# Antibody variants against a helix-turn-helix protein

The target is a helix-turn-helix protein from Negativicutes.

Target sequence: MFAMRYKQIGAKIVYYRMLKSMTQEQLAEKAGISASYLSKIEHGKYAKNLPFTTLLLIAQALDVDVCEIIKE

Starting antibody Fv, with each chain numbered sequentially: VH: QVQLVQSGAEVKKPGASVKVSCKASGYTSNRYIMNWVRQAPGQGLEWMGDILIVYGLTQYDKKFQGRVTMTRDTSISTAYMELSRLRSDDTAVYYCARTYVDVEDNTIQEVWGQGTTVTVSS VL: DIQMTQSPSFLSASVGDRVTITCRASQGIDKSLAWYQQKPEKAPKRLIYAASTLESGVPSRFSGSGSGTEFTLTISSLQPEDFATYYCQQLFSLPLTFGQGTKLEIK

The two are predicted to dock like this:
Amino acid sequence: MFAMRYKQIGAKIVYYRMLKSMTQEQLAEKAGISASYLSKIEHGKYAKNLPFTTLLLIAQALDVDVCEIIKE
Amino acid sequence: QVQLVQSGAEVKKPGASVKVSCKASGYTSNRYIMNWVRQAPGQGLEWMGDILIVYGLTQYDKKFQGRVTMTRDTSISTAYMELSRLRSDDTAVYYCARTYVDVEDNTIQEVWGQGTTVTVSS
Amino acid sequence: DIQMTQSPSFLSASVGDRVTITCRASQGIDKSLAWYQQKPEKAPKRLIYAASTLESGVPSRFSGSGSGTEFTLTISSLQPEDFATYYCQQLFSLPLTFGQGTKLEIK
């Protein structure tokens, strides 16, 4: 059920990261997560192990409201 | 190097639609944003929307919502912007602009197309 | 929507001058700002992103600074090829609005 929503969340993260002219390494470092983990999140390959706190850290690092990442 | 080549000038009547194409040349991934920006004669730049090519994720300025559709065909490296129900104040040069971040060498690039003049007159 | 207001709208200067163009956002945008140069009948060219980071190939006489609501583009020693219209753009929230432009002309 939520697989498409996780792919959409990943796409939104890629969108805002590129909008802010950040590399995966830069975003991962700023969010306090590994680049490998961020890559999985961005590709939507991470349905079971994406805590809301991780989304908050990514949104904070992107300087966007987390609601922009999770909304349709 | 990447270059963006846009379709040719268009003359349209009010109420018609126009579809502008933007073809990327050079070998690149599909993980990039294509922006669409227009400029009316003698005026400044106006962001219309963009599309994240790999996923087809679109974001539009609300003033174009319902009239604009941004699409892509990744098999021919081409993005499209279609604007419907044209009015005379849609007369402008329409630009595509590609933004991407190269993960291998961490370079950040932005490239603009040459522009497409769309004239809407009765 | 975030409004971007540039000043001055029009600037006359001589080759060799130091030129400063300002851009004010109607709300805080952190460093999410880009500067563009546009010559007549040409597409815009991005000079600076993230408020202060120069694009590859942009001459070092260009610099950007600012954060929050106030931003500047500085040309330390104006060259003949720098006469153009300059735009700022905020990249903080949708829609990604441009400033109205600053036309830089030769005195």

All structures and effects described here come from computational prediction, and none is measured in the laboratory.

## The heavy-chain loops along the Tyr15 helix

The first step combines heavy T99W and V101D, both in CDR-H3. In the starting design, Thr99 grazes target Met18, while Val101 rests against target Met22 and Thr23. The variant ranks about level with the start, which remains the incumbent. Trp99 now lies against target Met18 and Leu19, and Asp101 forms a salt bridge with target Arg17. These gains may be offset by lost packing, including that of the light chain against target Asp63.

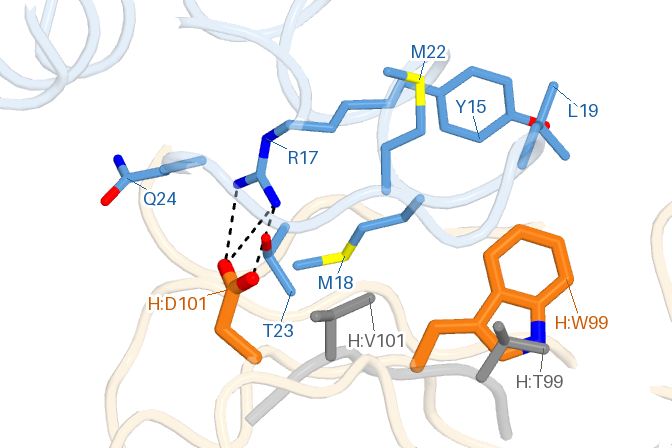
Heavy T99W and V101D beside target Arg17, Met18, Leu19, Met22 and Thr23, with old side chains in gray, new ones in orange and target residues in blue. Only one of the repeated predictions is pictured each time, with dashes for its possible hydrogen bonds; the description keeps to bonds found in a majority of the models.

Heavy D50F in CDR-H2 comes next, with light L94V in CDR-L3. Asp50 both packs against target Tyr15 and hydrogen-bonds to it, whereas Leu94 only brushes target Tyr15 and Tyr16. Predicted affinity is far lower. The variant cannot be placed reliably on the target. Phenylalanine's inability to keep the hydrogen bond is a plausible cause, although the two mutations are not separated.

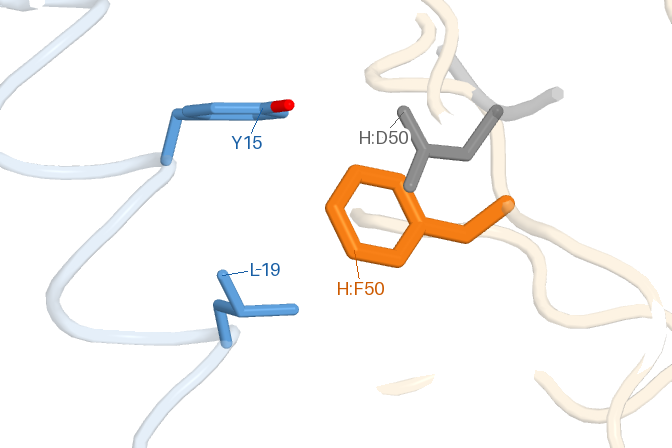
Heavy D50F with target Tyr15 and Leu19.

Heavy R31S and I108Y alter CDR-H1 and CDR-H3 together. Arg31 makes glancing contact with target Val14, Met18, Glu42 and His43, and Ile108 sits against target Ser21. The ranking is essentially unchanged. Tyr108 spreads over target Ser21, Met22 and Thr23 and hydrogen-bonds to Arg17 and the Met22 backbone, while Ser31 just reaches target Met18. Heavy Val101 loses its contact with target Thr23, so the tyrosine may partly replace existing packing.

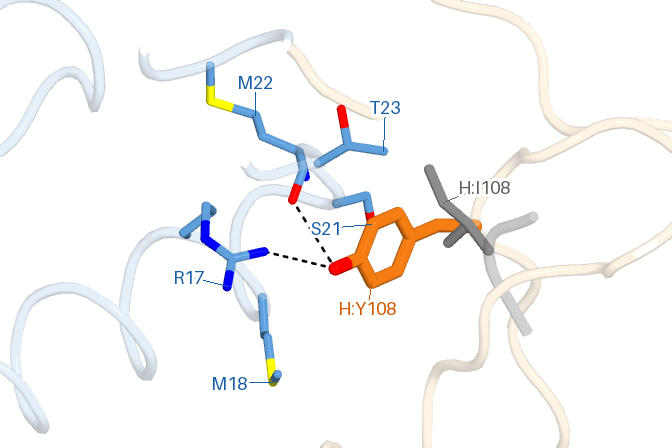
Heavy I108Y among target Arg17, Ser21, Met22 and Thr23.

Heavy D50R, made alone, exchanges the aspartate bonded to target Tyr15 for a long, positively charged side chain. It ranks far worse than the incumbent. No dependable binding arrangement emerges, and here the loss belongs to position 50 alone. The likely explanation is that a short carboxylate suits the tyrosine hydroxyl, whereas arginine is bulkier and cannot accept its hydrogen bond.

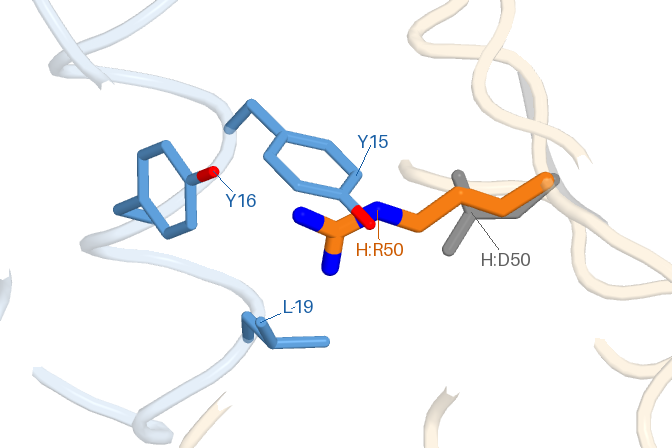
Heavy D50R, overlaid on the earlier design's pose, with target Tyr15, Tyr16 and Leu19.

Further along CDR-H2, heavy L57Y replaces a leucine that lies across target Ala11, Lys12 and Tyr15. The mutation lowers predicted affinity. The antibody is modelled in a different orientation, with Tyr57 against target Phe2, Arg5 and Phe52. This shift suggests that the aromatic ring fits poorly where leucine meets the helix.

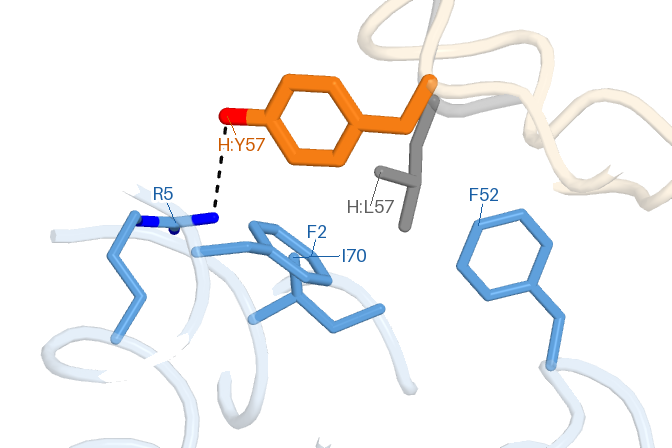
Heavy L57Y with target Phe2, Arg5, Phe52 and Ile70, the old binder superimposed on the variant's pose.

The following step is heavy R31Q, which removes the charge from the side chain skimming target Val14, Met18, Glu42 and His43. Variant and incumbent rank alike. Gln31 makes only faint contact with target Arg17 and Met18, so neither side chain appears to contribute much from this peripheral site.

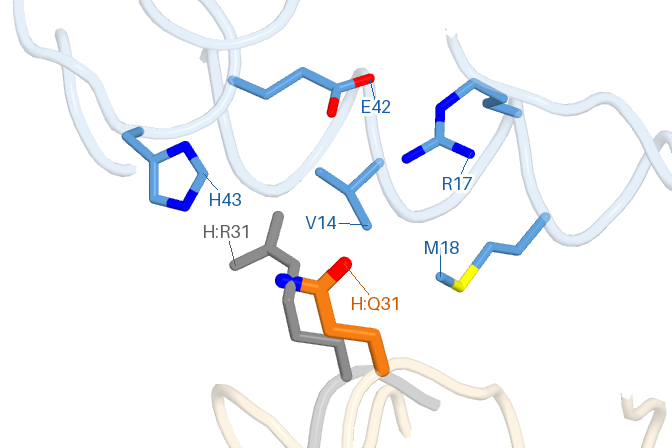
Heavy R31Q near target Val14, Arg17, Met18, Glu42 and His43.

Heavy D50L and Y55L put two leucines into CDR-H2. Asp50 is the partner of target Tyr15, while Tyr55 covers target Ala11 and hydrogen-bonds to the backbone of target Glu42. The pair ranks far worse, and the complex has no trustworthy model. A leucine side chain can make neither hydrogen bond, which probably matters, but the share due to Y55L is unknown.

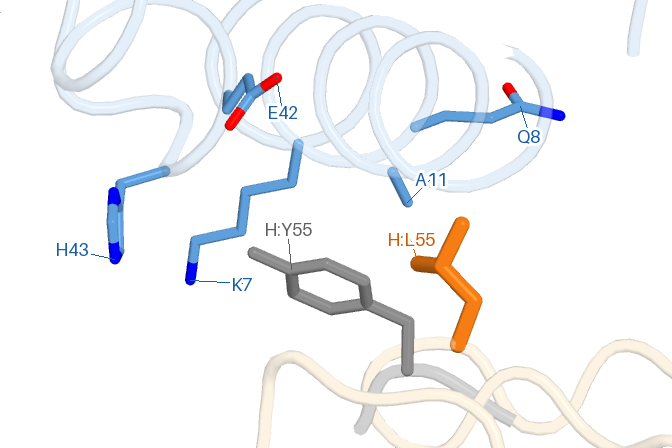
Heavy Y55L with target Lys7, Gln8, Ala11, Glu42 and His43.

Heavy L52W is then paired with light D30R. Leu52, in CDR-H2, nestles against target Val14 and Tyr15; Asp30, in CDR-L1, touches target Asp63 despite their shared negative charge. Predicted affinity falls steeply, and the binding geometry becomes uncertain. Arginine should in principle complement Asp63, so crowding by tryptophan is a reasonable suspicion, though either large side chain could be responsible.

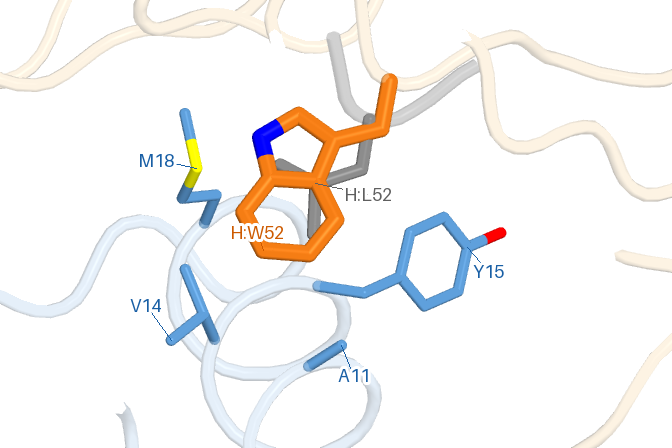
Heavy L52W beside target Ala11, Val14, Tyr15 and Met18.

Heavy R31N and V54E change the loosely engaged arginine near target Met18 and a CDR-H2 valine with no consistent target contact. This variant ranks far better and becomes the incumbent, carrying both mutations forward. Asn31 settles against target Met18, and heavy Tyr55 gains contact with target Val14, but Glu54 has no steady partner. Such modest differences hardly explain so large a gain. Both mutations make the antibody more negative, which may suit a helix bearing several basic residues, but neither can be credited separately.

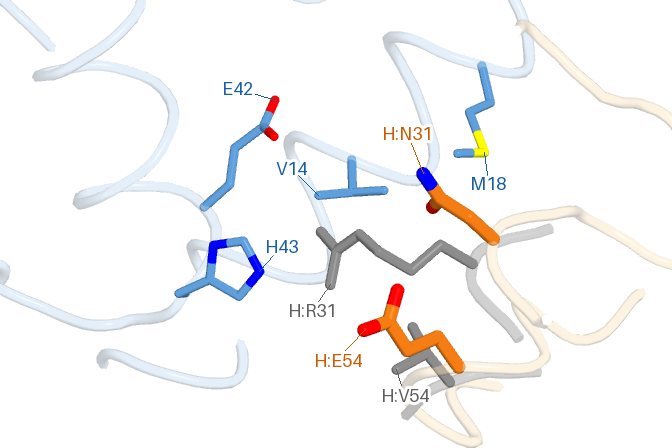
Heavy R31N and V54E with target Val14, Met18, Glu42 and His43.

## The light-chain loops and their heavy-chain neighbours

Light S93L puts a hydrophobic side chain at a CDR-L3 position where serine makes no lasting contact with the target. Predicted affinity stays about the same. Leu93 likewise finds no partner, presumably because the position lies outside the contact surface.

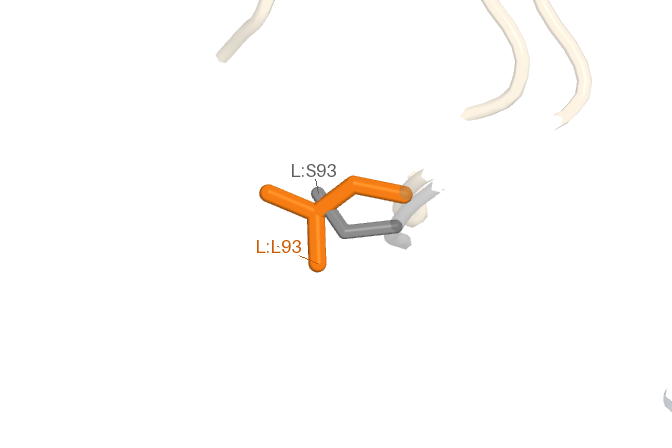
Light S93L, with no target residue near enough to be drawn.

Heavy I33F and light S32D modify the first CDR of each chain. Ile33 lies against target Tyr15, Met18 and Leu19, and Ser32 touches and hydrogen-bonds to target Lys20. The result ranks far worse, with no reliable placement of the antibody. Phenylalanine may be too large for the isoleucine's space, and aspartate, although complementary to Lys20, could be repelled by nearby target Asp63.

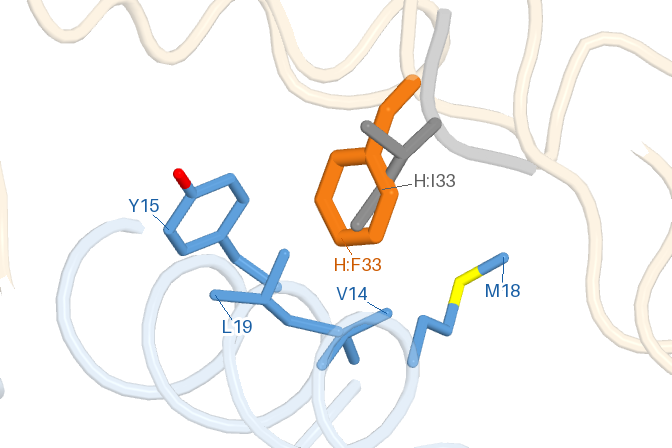
Heavy I33F among target Val14, Tyr15, Met18 and Leu19.

Light S32N changes the same serine on its own, offering target Lys20 an amide in place of a hydroxyl. Predicted affinity is higher, and the mutation joins the incumbent. Asn32 keeps the packing and hydrogen bond with Lys20 and adds a hydrogen bond to target Asp63, while heavy Val101 loses contact with target Ser21. An amide both donates and accepts hydrogen bonds, which probably suits a site between opposite charges.

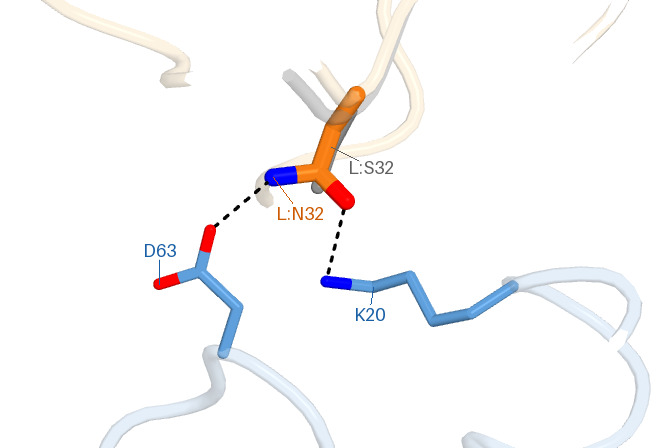
Light S32N with target Lys20 and Asp63.

The next step joins heavy V101L to light D30N. In the incumbent, Val101 rests on target Thr23, and Asp30 still abuts the like-charged target Asp63. The combination ranks better, so both mutations are kept. Asn30 hydrogen-bonds to Asp63, whereas Leu101 only skims target Met18 and Thr23, and heavy Asn106 loses its contacts with target Thr23 and Glu25. Replacing repulsion with a hydrogen bond seems the likelier source of the gain, although the step does not isolate it.

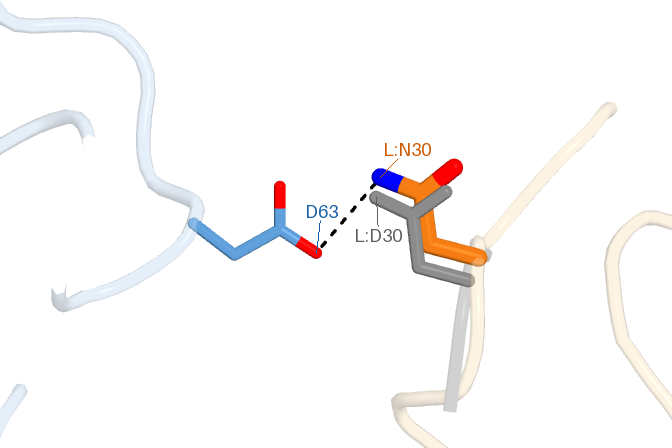
Light D30N beside target Asp63.

Heavy L57I is accompanied by light N30D, which restores the starting residue. Leu57 spans target Ala11, Lys12 and Tyr15, and Asn30 holds its hydrogen bond to target Asp63. Predicted affinity is lower, and the incumbent stands. The β-branched Ile57 reaches only Ala11, and Asp30 again sets a negative charge beside Asp63. Reduced packing and renewed repulsion may both contribute.

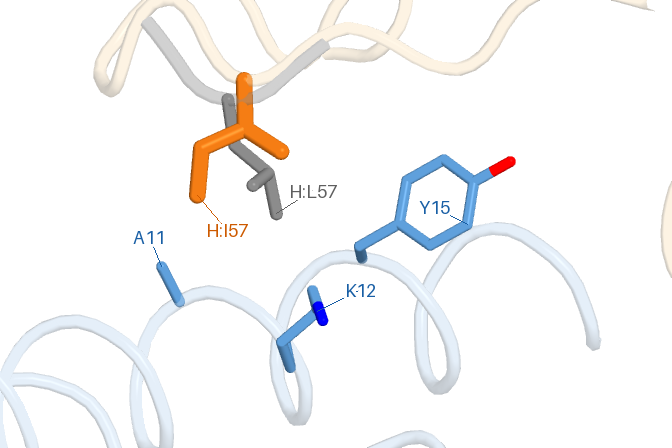
Heavy L57I with target Ala11, Lys12 and Tyr15.

## The surface around Tyr15, Met18 and Ser21

Heavy I33V and D50Y act on two neighbours of target Tyr15: Ile33, which also touches target Met18, and the hydrogen-bonded Asp50. The variant ranks far worse. Val33 retains both contacts, while Tyr50 lies against Tyr15 without the hydrogen bond. Heavy Thr99 gains contact with target Met18, but heavy Leu52 and Gln59 lose Tyr15, and heavy Tyr55 loses target Val14. As with phenylalanine, arginine and leucine at position 50, a larger residue seems to substitute poorly for the compact acceptor.

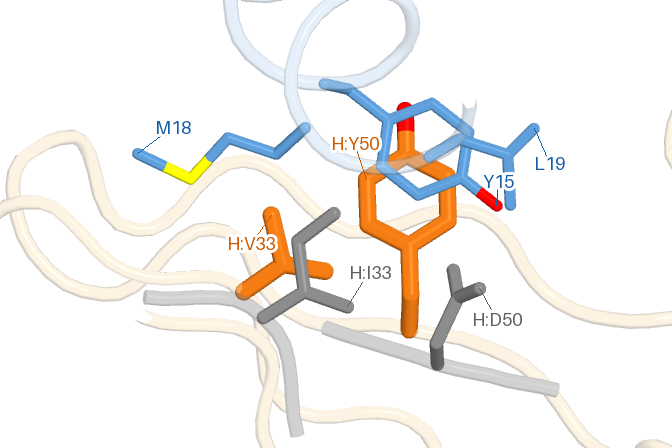
Heavy I33V and D50Y with target Tyr15, Met18 and Leu19.

Heavy N31T and Y100F follow. By this stage Asn31 only brushes target Val14 and Met18, and Tyr100 in CDR-H3 has a similarly slight contact with Met18. There is no appreciable change in rank. Thr31 and Phe100 preserve these marginal contacts, suggesting that neither the amide nor the phenolic hydroxyl is essential.

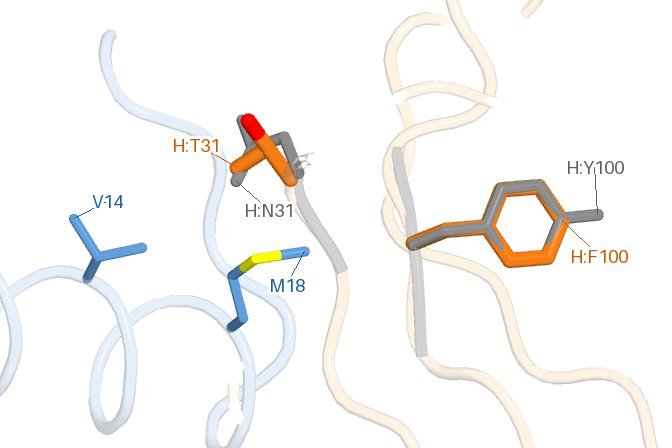
Heavy N31T and Y100F near target Val14 and Met18.

Heavy Y32I in CDR-H1 is combined with the framework mutation light Y49Q. Tyr32 scarcely reaches target Met18, while Tyr49 leans on target Ser21. Predicted affinity is comparable to the incumbent's. Ile32 has no regular contact, Gln49 still meets Ser21, and extra heavy-chain packing appears on target Val14 and Met18. The Ser21 contact apparently does not require an aromatic ring.

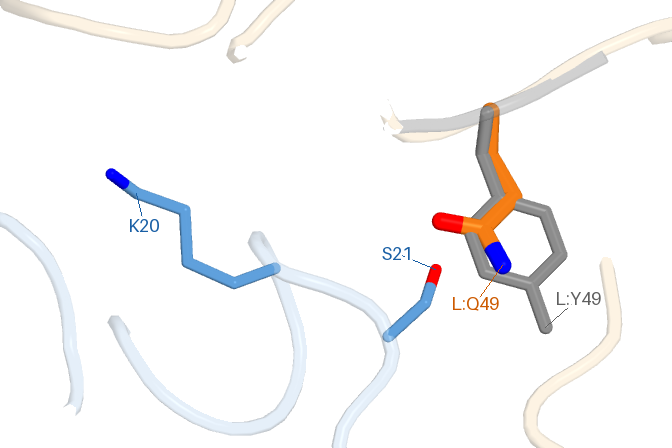
Light Y49Q beside target Lys20 and Ser21.

Heavy N31S shortens the side chain that grazes target Val14 and Met18. It ranks on a par with the incumbent, which is retained. Ser31 keeps only a faint contact with Met18. This tolerance implies that the earlier gain from R31N and V54E does not depend on asparagine in particular, and it points tentatively to Glu54 or to overall charge.

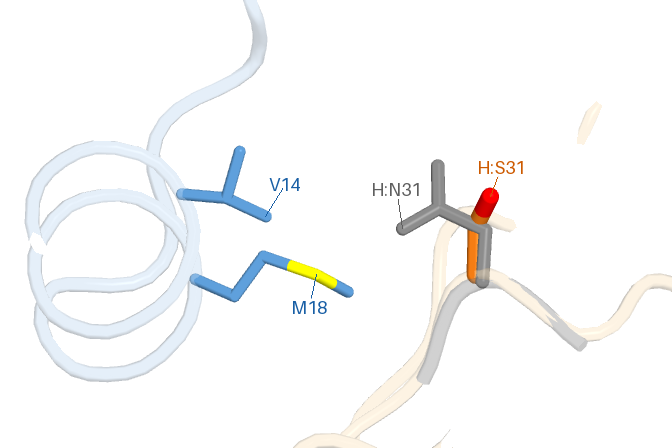
Heavy N31S with target Val14 and Met18.

## The interface as a whole

The best design overall carries heavy R31N, V54E and V101L with light D30N and S32N. It ranks far better than the start, and its interface is predicted with confidence.

Final sequences: VH: QVQLVQSGAEVKKPGASVKVSCKASGYTSNNYIMNWVRQAPGQGLEWMGDILIEYGLTQYDKKFQGRVTMTRDTSISTAYMELSRLRSDDTAVYYCARTYLDVEDNTIQEVWGQGTTVTVSS VL: DIQMTQSPSFLSASVGDRVTITCRASQGINKNLAWYQQKPEKAPKRLIYAASTLESGVPSRFSGSGSGTEFTLTISSLQPEDFATYYCQQLFSLPLTFGQGTKLEIK

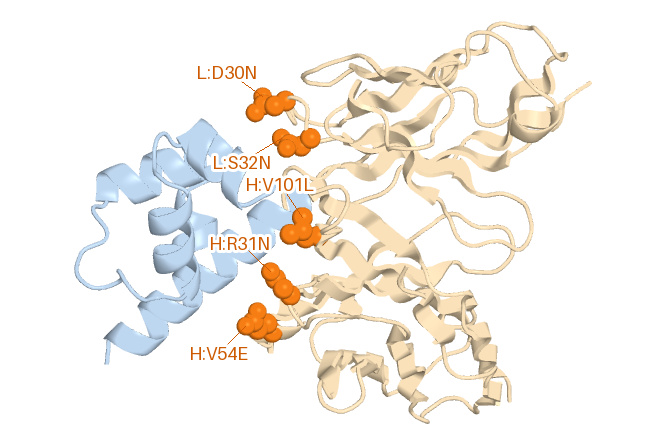
The final complex, with the target in pale blue, the binder in pale orange and side chains that differ from the start as orange spheres.

The predictions favor a binder organized around target Tyr15, with heavy Asp50 as its short hydrogen-bond acceptor; every variant that replaces this aspartate ranks far worse. Medium-sized aliphatic residues, heavy Ile33, Leu52 and Leu57, cover the target helix from Ala11 to Met18. Heavy Gln59 adds packing on Tyr15, and heavy Tyr55 links the helix to the backbone of target Glu42.

On the light chain, the predictions favor neutral amides at positions 30 and 32, facing target Asp63 and Lys20. Light Leu91 and Leu96 cover target Leu19, and light Arg46 hydrogen-bonds to target Ser21, although none of these three is varied. Heavy Glu54 is worth retaining even though its role is unresolved, while heavy position 31 accepts several small polar residues.

Added CDR-H3 contacts bring no clear predicted benefit. The changes to avoid are replacing heavy Asp50, placing tyrosine at heavy position 57 and, on the less certain evidence of paired mutations, putting bulky aromatics at heavy positions 33 and 52 or negative charge beside target Asp63.